# A nanobody against a Polaribacter PLAT domain-containing protein

The target is a PLAT domain-containing protein from Polaribacter, possibly a single domain of it.

Target sequence: MKLKIIFLVSLLAFLGCSETTETTLELCNECVIIDNNLYNKTATTGYNISNAVLNGDLLTVNIAASGCDGNSWSATLVDANLILESNPTQRNIKINFVNKEACLAVWSKDFTFNISHLKESNTTILLNLYGWDSQIQY

Starting nanobody, numbered sequentially rather than by an antibody scheme: QVQLQESGGGLVQAGGSLRLSCAVSGIDFSLSWMYWYRQAPGKQRELVAIILSNGRTAYADSAKGRFTISRDNTKNTVYLQMDNLKPEDTAVYYCNAVRGQYDYWGQGTQVTVSS

Backbone model:
Amino acid sequence: MKLKIIFLVSLLAFLGCSETTETTLELCNECVIIDNNLYNKTATTGYNISNAVLNGDLLTVNIAASGCDGNSWSATLVDANLILESNPTQRNIKINFVNKEACLAVWSKDFTFNISHLKESNTTILLNLYGWDSQIQY
Amino acid sequence: QVQLQESGGGLVQAGGSLRLSCAVSGIDFSLSWMYWYRQAPGKQRELVAIILSNGRTAYADSAKGRFTISRDNTKNTVYLQMDNLKPEDTAVYYCNAVRGQYDYWGQGTQVTVSS
């Protein structure tokens, strides 16, 4: 009996440290991830972009999808980690949208991303948001 | 019904050239953003070049200086001119059209570059 209790305490400590770090980074809402592999694997179906507005470093994207109320939706902005050769340079960005709501009503929600990490200087860049018809000047 | 049809692929020796075409129907081509992707066997599909509705282009690092994307809105066709081809350019090349929420893909054309 005493050895089994010690084993359970060890497992709880391990789970707390590892899961919180990895899970938070992988499941973050309204965060920006620069990762080419994630960009390529991110699906663009299951939602529509109704609006995209940049104000300073804050990109606000309105996402519409089927759902129950949209309150459990999660959106991550994924950058392809490619600086495309042009003048100005261009970057490709995509929404990783997570919707586990099974209702059929259409809802829309705003998601705001701090994109300051997408440029390393004051040089203008153009952002290509997949599913949006206009380039975003940053 | 939207259709994208690639053509112009084939077998070419290293250092050679090919011109790919993608004919588009069923959407307003002049408002669409056009992309070329490629996929080598066992690899992920990768972006090659972009041409926007306003004619602005961009290239992946692997394509710059060798490949040129262009469009002809009177023929609803996007082109990829590929010069100085290398064996690592061997892939299926896909045309992709994006307009608003809609994303359309061709079936691809094979490009094989022999050493």
């Amino acid at each position: 009996m005493k050895l089994k209790i010690i084993f359970l305490v060890s497992l709880l400590a391990f789970l707390g440290c590892s899961e919180t770090t990895e899970t938070t980074l992988e499941l973050c809402n309204e965060c920006v991830i620069i990762d080419n592999n994630l960009y390529n694997k991110t699906a663009t179906t299951g939602y529509n972009i109704s609006n995209a507005v940049l104000n300073g470093d804050l990109l606000t994207v309105n996402i519409a999808a089927s759902g129950c109320d949209g309150n459990s939706w999660s959106a991550t902005l994924v950058d392809a980690n490619l600086i495309l050769e042009s003048n100005p340079t261009q970057r490709n960005i995509k929404i990783n949208f997570v919707n586990k709501e099974a209702c059929l009503a259409v809802w829309s929600k705003d998601f705001t991303f701090n994109i300051s990490h997408l440029k390393e200087s004051n040089t203008t860049i153009l952002l290509n948001l997949y599913g949006w018809d206009s380039q975003i000047q940053y | 019904q939207v259709q994208l049809q690639e053509s112009g692929g084939g077998l070419v020796q290293a250092g050679g050239s090919l011109r790919l075409s993608c004919a588009v129907s069923g959407i307003d081509f002049s408002l669409s953003w056009m992309y070329w992707y490629r996929q080598a066997p066992g690899k992920q599909r990768e972006l090659v070049a972009i041409i926007l509705s306003n004619g602005r282009t961009a290239y992946a690092d692997s394509a710059k200086g060798r490949f040129t994307i262009s469009r002809d809105n009177t023929k609803n066709t996007v082109y990829l001119q590929m010069d100085n081809l290398k064996p690592e350019d061997t892939a299926v090349y896909y045309c992709n059209a994006v307009r608003g929420q809609y994303d359309y893909w061709g079936q691809g054309t094979q490009v094989t570059v022999s050493s």

Every structure and effect described here is a computed prediction, and none rests on a binding measurement.

## CDR2 and binder position 103

The first candidate carries A58G in CDR2, and predicted affinity rises. Binder Ala58 rests against target Leu84 and Gln90, whereas glycine only grazes these two and the loop residues Glu85 and Ser86. Losing the methyl group may let the binder's backbone settle more comfortably against this surface. A58G enters the parent sequence, the best design so far, against which each new candidate is compared.

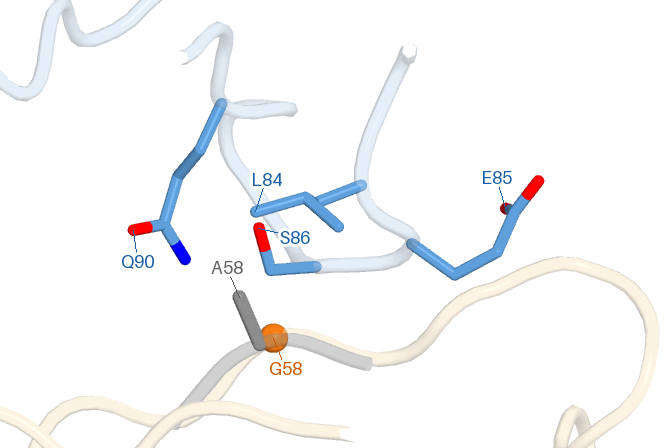
A58G beside target Leu84, Glu85, Ser86 and Gln90, with the old side chain in gray, the new one in orange and target residues in blue. Only one of the repeated predictions is pictured each time, with dashes for its possible hydrogen bonds; only those that persist from model to model count as bonds in the text.

D103E, in CDR3, brings a large predicted loss. Binder Asp103 lies against target Tyr130, and the longer glutamate keeps that contact while adding a hydrogen bond to it. Elsewhere, binder Gln101 loses its hydrogen bond to the backbone of target Tyr47. The extra reach may disturb the neighboring part of CDR3, although these changes hardly account for so steep a drop. The parent keeps Asp103.

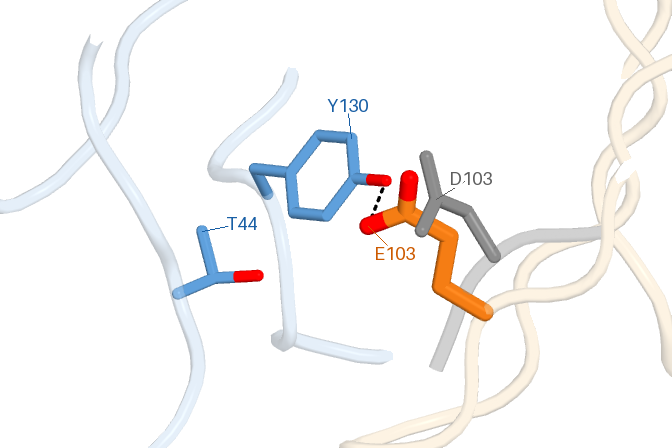
D103E with target Thr44 and Tyr130.

With L52P in CDR2, predicted binding is improved. Proline makes only light contact with target Gln135, where leucine was nestled against it. However, binder Asn54 gains a hydrogen bond to Gln135, and binder Arg56 gains a backbone hydrogen bond to target Gln90. Proline restricts the backbone, so it plausibly holds the loop in a shape that positions these neighbors better. The substitution is carried forward.

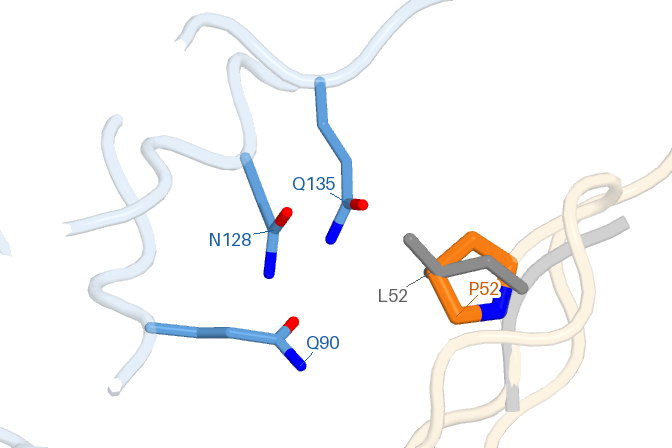
L52P with target Gln90, Asn128 and Gln135.

Next comes N54S in the same loop, and predicted affinity falls sharply. Binder Asn54 hydrogen-bonds to target Gln135, but serine scarcely reaches it. Its hydroxyl is probably too close to the backbone to replace the amide. A hydrogen bond from binder Asp103 to target Tyr130 appears but does not compensate, and Asn54 stays.

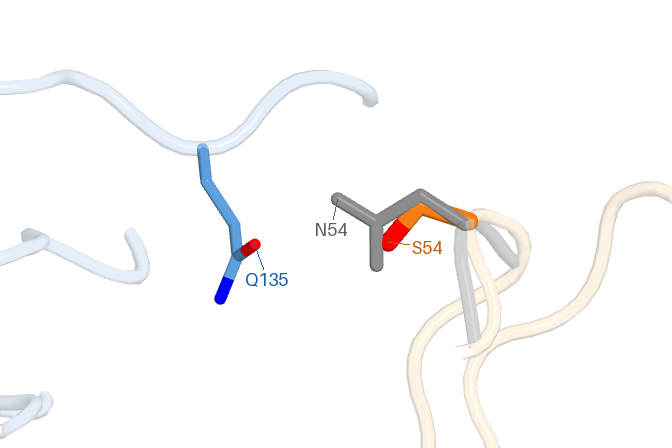
N54S with target Gln135.

Pairing R56S in CDR2 with D103T in CDR3 greatly reduces predicted binding. In the parent, binder Arg56 leans on target Leu126 and bonds through its backbone to Gln90, while binder Asp103 just brushes target Tyr130. The candidate cannot be placed reliably on the target, so its contacts are unknown. Removing arginine's long aliphatic stem could matter, but the two substitutions cannot be separated, and neither is kept.

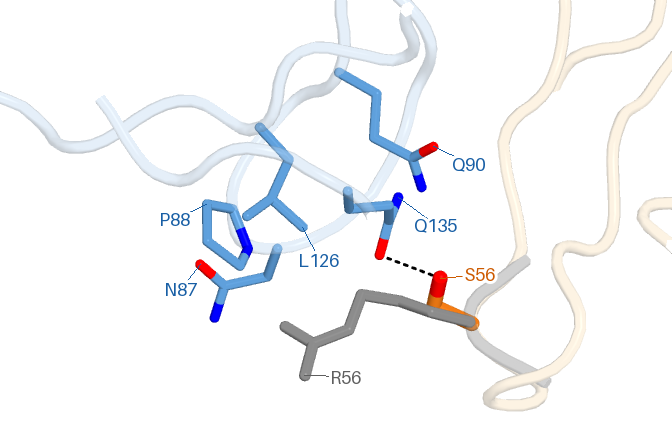
R56S with target Asn87, Pro88, Gln90, Leu126 and Gln135.

## The binder's face toward Asn128 and Gln135

W33F in CDR1, together with D103E, gives a large predicted loss. Binder Trp33 covers target Asn128, Asp133, Ser134 and Gln135 and hydrogen-bonds to the Asp133 backbone. Phenylalanine covers the same residues but lacks the indole NH needed for that bond. Glu103 bonds to and lies against target Tyr130, while binder Ile50 and Pro52 close up on Asn128 and Gln135, respectively. Because D103E has already done poorly alone, the loss cannot be assigned to phenylalanine. The pair is dropped.

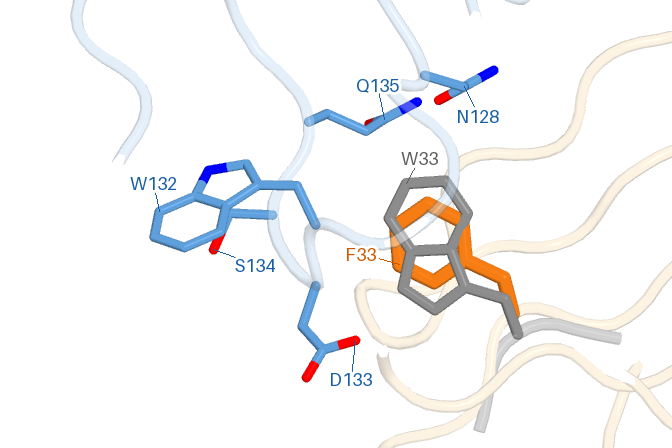
W33F with target Asn128, Trp132, Asp133, Ser134 and Gln135.

Predicted affinity also falls steeply for I50Q with N54S, both in CDR2. Binder Ile50 sits loosely among target Leu84, Gln90, Asn92 and Asn128, and Asn54 supplies the bond to Gln135. No dependable binding arrangement emerges for the candidate. N54S is costly by itself, so this says little about glutamine at position 50. The parent stays as it is.

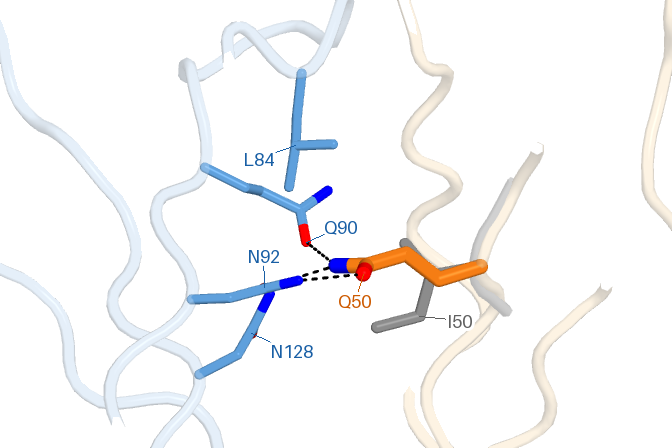
I50Q with target Leu84, Gln90, Asn92 and Asn128.

## CDR2 along the Leu84 to Gln90 stretch

Combining T57A in CDR2 with N96H in CDR3 yields a predicted gain. Binder Ala57 keeps the backbone hydrogen bond that threonine makes to target Gln90, so the hydroxyl is not needed for it. Binder Asn96 has no consistent partner, whereas histidine reaches the edge of target Tyr130. Binder Pro52 also moves against target Gln135, and Arg56 leaves Leu126. These modest shifts do not show which substitution is responsible, and both join the parent sequence.

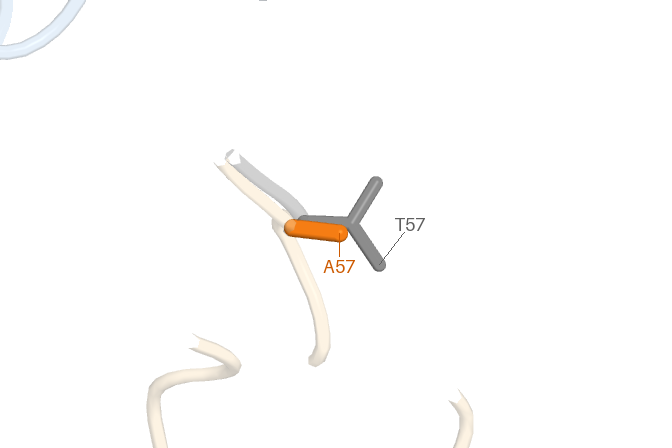
T57A, with no target residue near enough to be drawn.

G58F returns to CDR2, and predicted binding is strongly reduced. Binder Gly58 skims target Leu84, Glu85, Ser86 and Gln90, and with phenylalanine the complex has no trustworthy model. Since even alanine fares worse than glycine, there is probably no room for a ring. Gly58 remains.

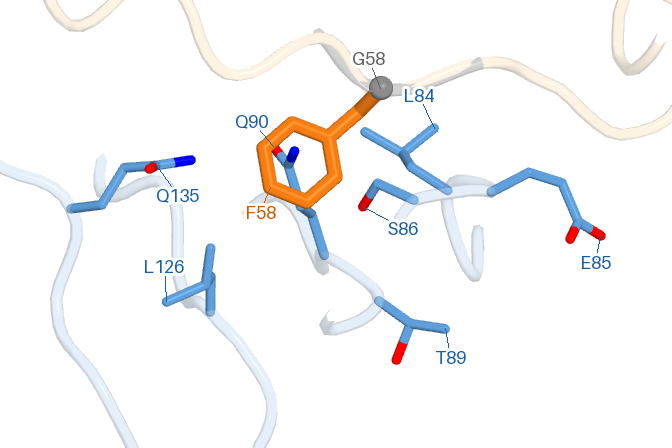
G58F laid onto the parent's pose, with target Leu84, Glu85, Ser86, Thr89, Gln90, Leu126 and Gln135.

For Y59R in CDR2 with Y102W in CDR3, predicted affinity is essentially unchanged. Binder residue 59 bonds to target Glu85 backbone to backbone, which arginine does as well as tyrosine. Binder Tyr102 grazes target Tyr130, while tryptophan finds no lasting contact. Binder His96 gains a hydrogen bond to Tyr130, but Lys64 leaves target Glu85 and Gln101 loses its bonds to the target backbone at Thr44 and Tyr47. A positive charge near Glu85 thus shows no net benefit in this pairing, which is not adopted.

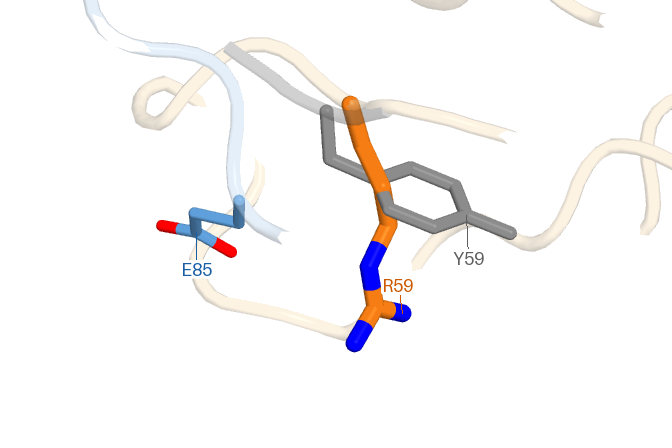
Y59R with target Glu85.

Y59I alone likewise leaves predicted binding about level. The main-chain bond to target Glu85 survives, suggesting that position 59 contributes mostly through its backbone. Binder Arg56 regains target Leu126, while Gln101 again loses its bonds to Thr44 and Tyr47. The parent retains Tyr59.

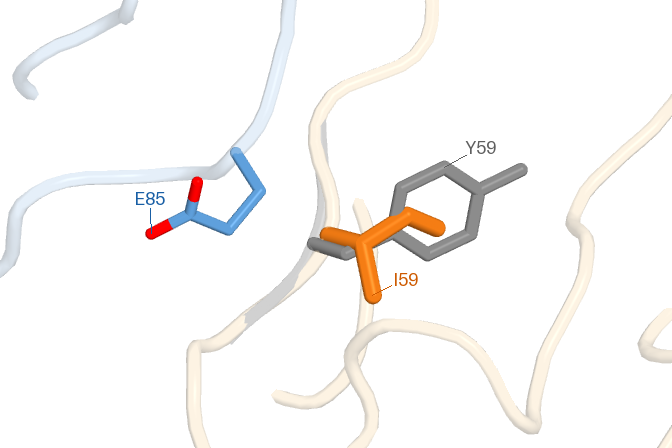
Y59I with target Glu85.

A large predicted loss follows R56D with G58H, both in CDR2. The parent has binder Arg56 bonded through its backbone to target Gln90 and Gly58 close to the Leu84 loop, but the candidate's placement is too uncertain to read contacts from. Histidine probably crowds position 58, and the charge reversal at 56 may add to the cost. Both are discarded.

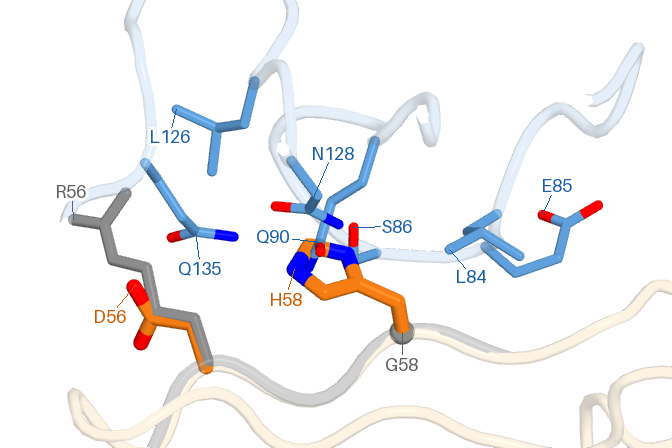
G58H and R56D laid onto the parent's pose, with target Leu84, Glu85, Ser86, Gln90, Leu126, Asn128 and Gln135.

With G58S, predicted affinity drops a long way. Serine makes firmer contacts than glycine, pressing against target Leu84 and hydrogen-bonding to Gln90, yet binder Pro52 loses its hold on target Gln135. Even a small side chain may displace CDR2, which would fit glycine outperforming everything else tried here. Gly58 is kept.

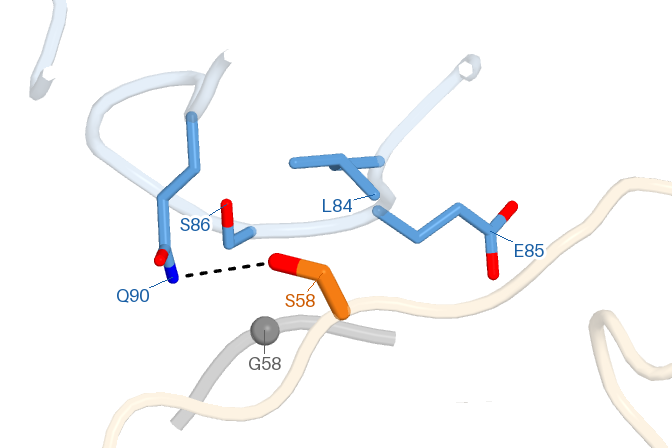
G58S with target Leu84, Glu85, Ser86 and Gln90.

## CDR1 and CDR3 around the Tyr130 loop

W33L in CDR1 with A57D in CDR2 reduces predicted binding heavily. Binder Trp33 spans target Asn128 and Asp133 to Gln135, bonding to the Asp133 backbone, and Ala57 makes its backbone bond to target Gln90. The candidate has no well-defined position on the target. Leucine lacks the indole's breadth and its NH, and aspartate adds charge to an already acidic target, so either could be responsible. Neither is retained.

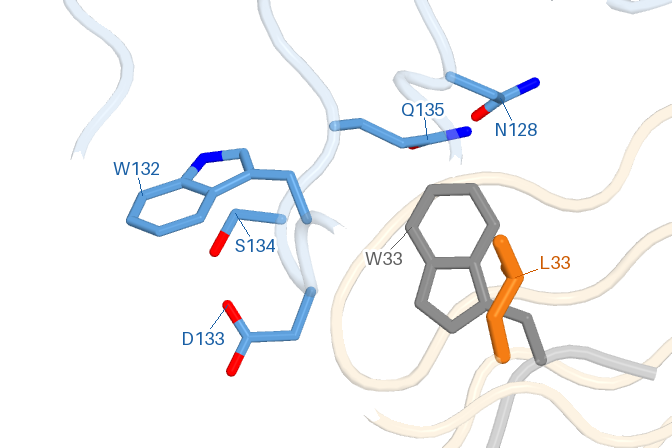
W33L with target Asn128, Trp132, Asp133, Ser134 and Gln135.

Q101P and D103E together in CDR3 produce a predicted gain. Binder Gln101 lies against target Tyr47 and Asn48 and bonds to the backbone of Thr44 and Tyr47, while proline keeps only the Asn48 contact. Glu103 hydrogen-bonds to target Tyr130, as Asp103 does in this parent. Binder Tyr35 now meets Tyr130 too, and His96 gains a hydrogen bond to it.

Proline may reshape CDR3 so that the longer glutamate fits. However, the parent has also changed since D103E was tried alone, and Q101P is never tested separately. Both substitutions are carried forward.

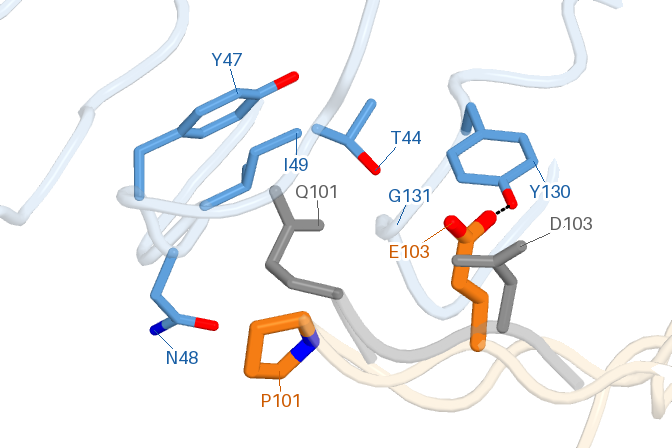
Q101P and D103E with target Thr44, Tyr47, Asn48, Ile49, Tyr130 and Gly131.

G100I, also in CDR3, lowers predicted affinity. Binder Gly100 only skirts target Gly131, whereas isoleucine sits against Gly131, Trp132 and Asp133. In exchange, binder Tyr35 loses target Tyr130 and Pro101 loses Asn48. The branched side chain seems to gain local contact by shifting its surroundings, and the parent keeps glycine.

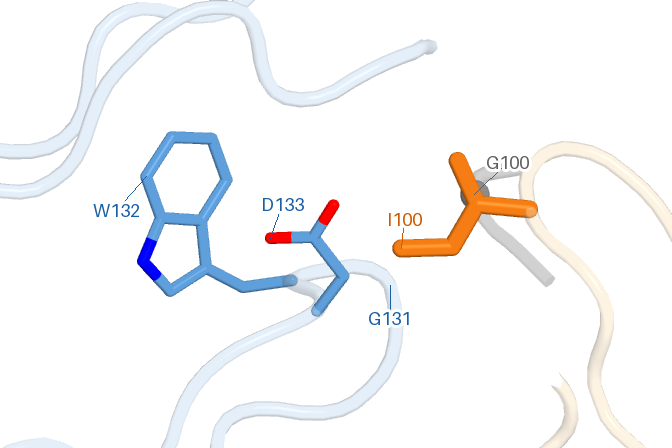
G100I with target Gly131, Trp132 and Asp133.

Y35K in CDR1 leads to a large predicted loss. Binder Tyr35 rests against target Tyr130, and the lysine candidate gives no reliable complex. A flexible, charged side chain is probably a poor replacement for an aromatic ring in this sheltered spot. Tyr35 stays.

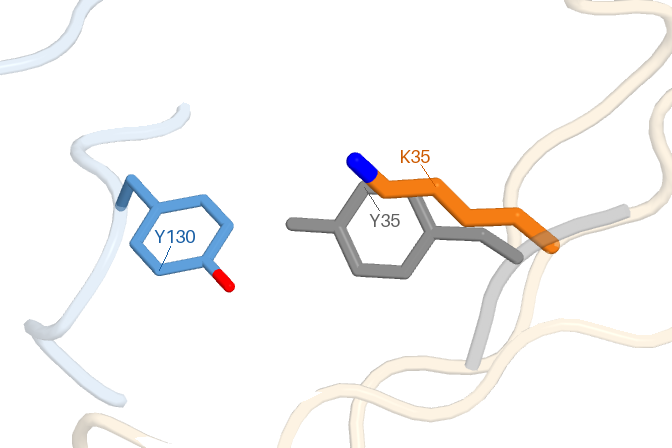
Y35K with target Tyr130.

## The whole interface

The best design carries L52P, T57A, A58G, N96H, Q101P and D103E. Its predicted binding is much improved over the starting nanobody, and its interface is modelled with confidence.

Final sequence: QVQLQESGGGLVQAGGSLRLSCAVSGIDFSLSWMYWYRQAPGKQRELVAIIPSNGRAGYADSAKGRFTISRDNTKNTVYLQMDNLKPEDTAVYYCHAVRGPYEYWGQGTQVTVSS

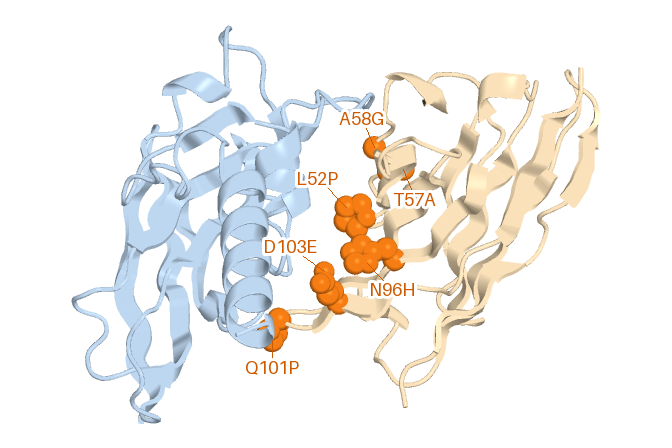
The final complex, with the target in pale blue, the binder in pale orange and the side chains that differ from the start as orange spheres.

The predictions favor a compact CDR2 that presents its backbone to the target. Binder positions 56 and 57 bond through the main chain to target Gln90, and position 59 does so to Glu85, accepting tyrosine, isoleucine or arginine. Position 58 is best left as glycine. Proline at 52 and asparagine at 54 suit target Gln135, while Arg56, which lies against target Leu126, is replaced only in unsuccessful pairs.

Around target Tyr130, the models favor aromatic Tyr35 and nonpolar Val98 on the binder, with His96 and Glu103 as hydrogen-bond partners. Glu103 is favored only alongside Pro101, which touches target Asn48. Binder Trp33 provides a broad ring over target Asn128 and Asp133 to Gln135, though its replacements are never tested alone. Binder Leu47 and Ile50 add nonpolar contact at target Leu82 and Leu84 and at Asn128, respectively.

The predictions argue against any of the tested side chains at binder position 58, isoleucine at 100, serine at 54 and lysine at 35. An added local contact is not enough on this target, as Ser58 and Ile100 both make new ones while neighboring contacts are lost and predicted affinity falls.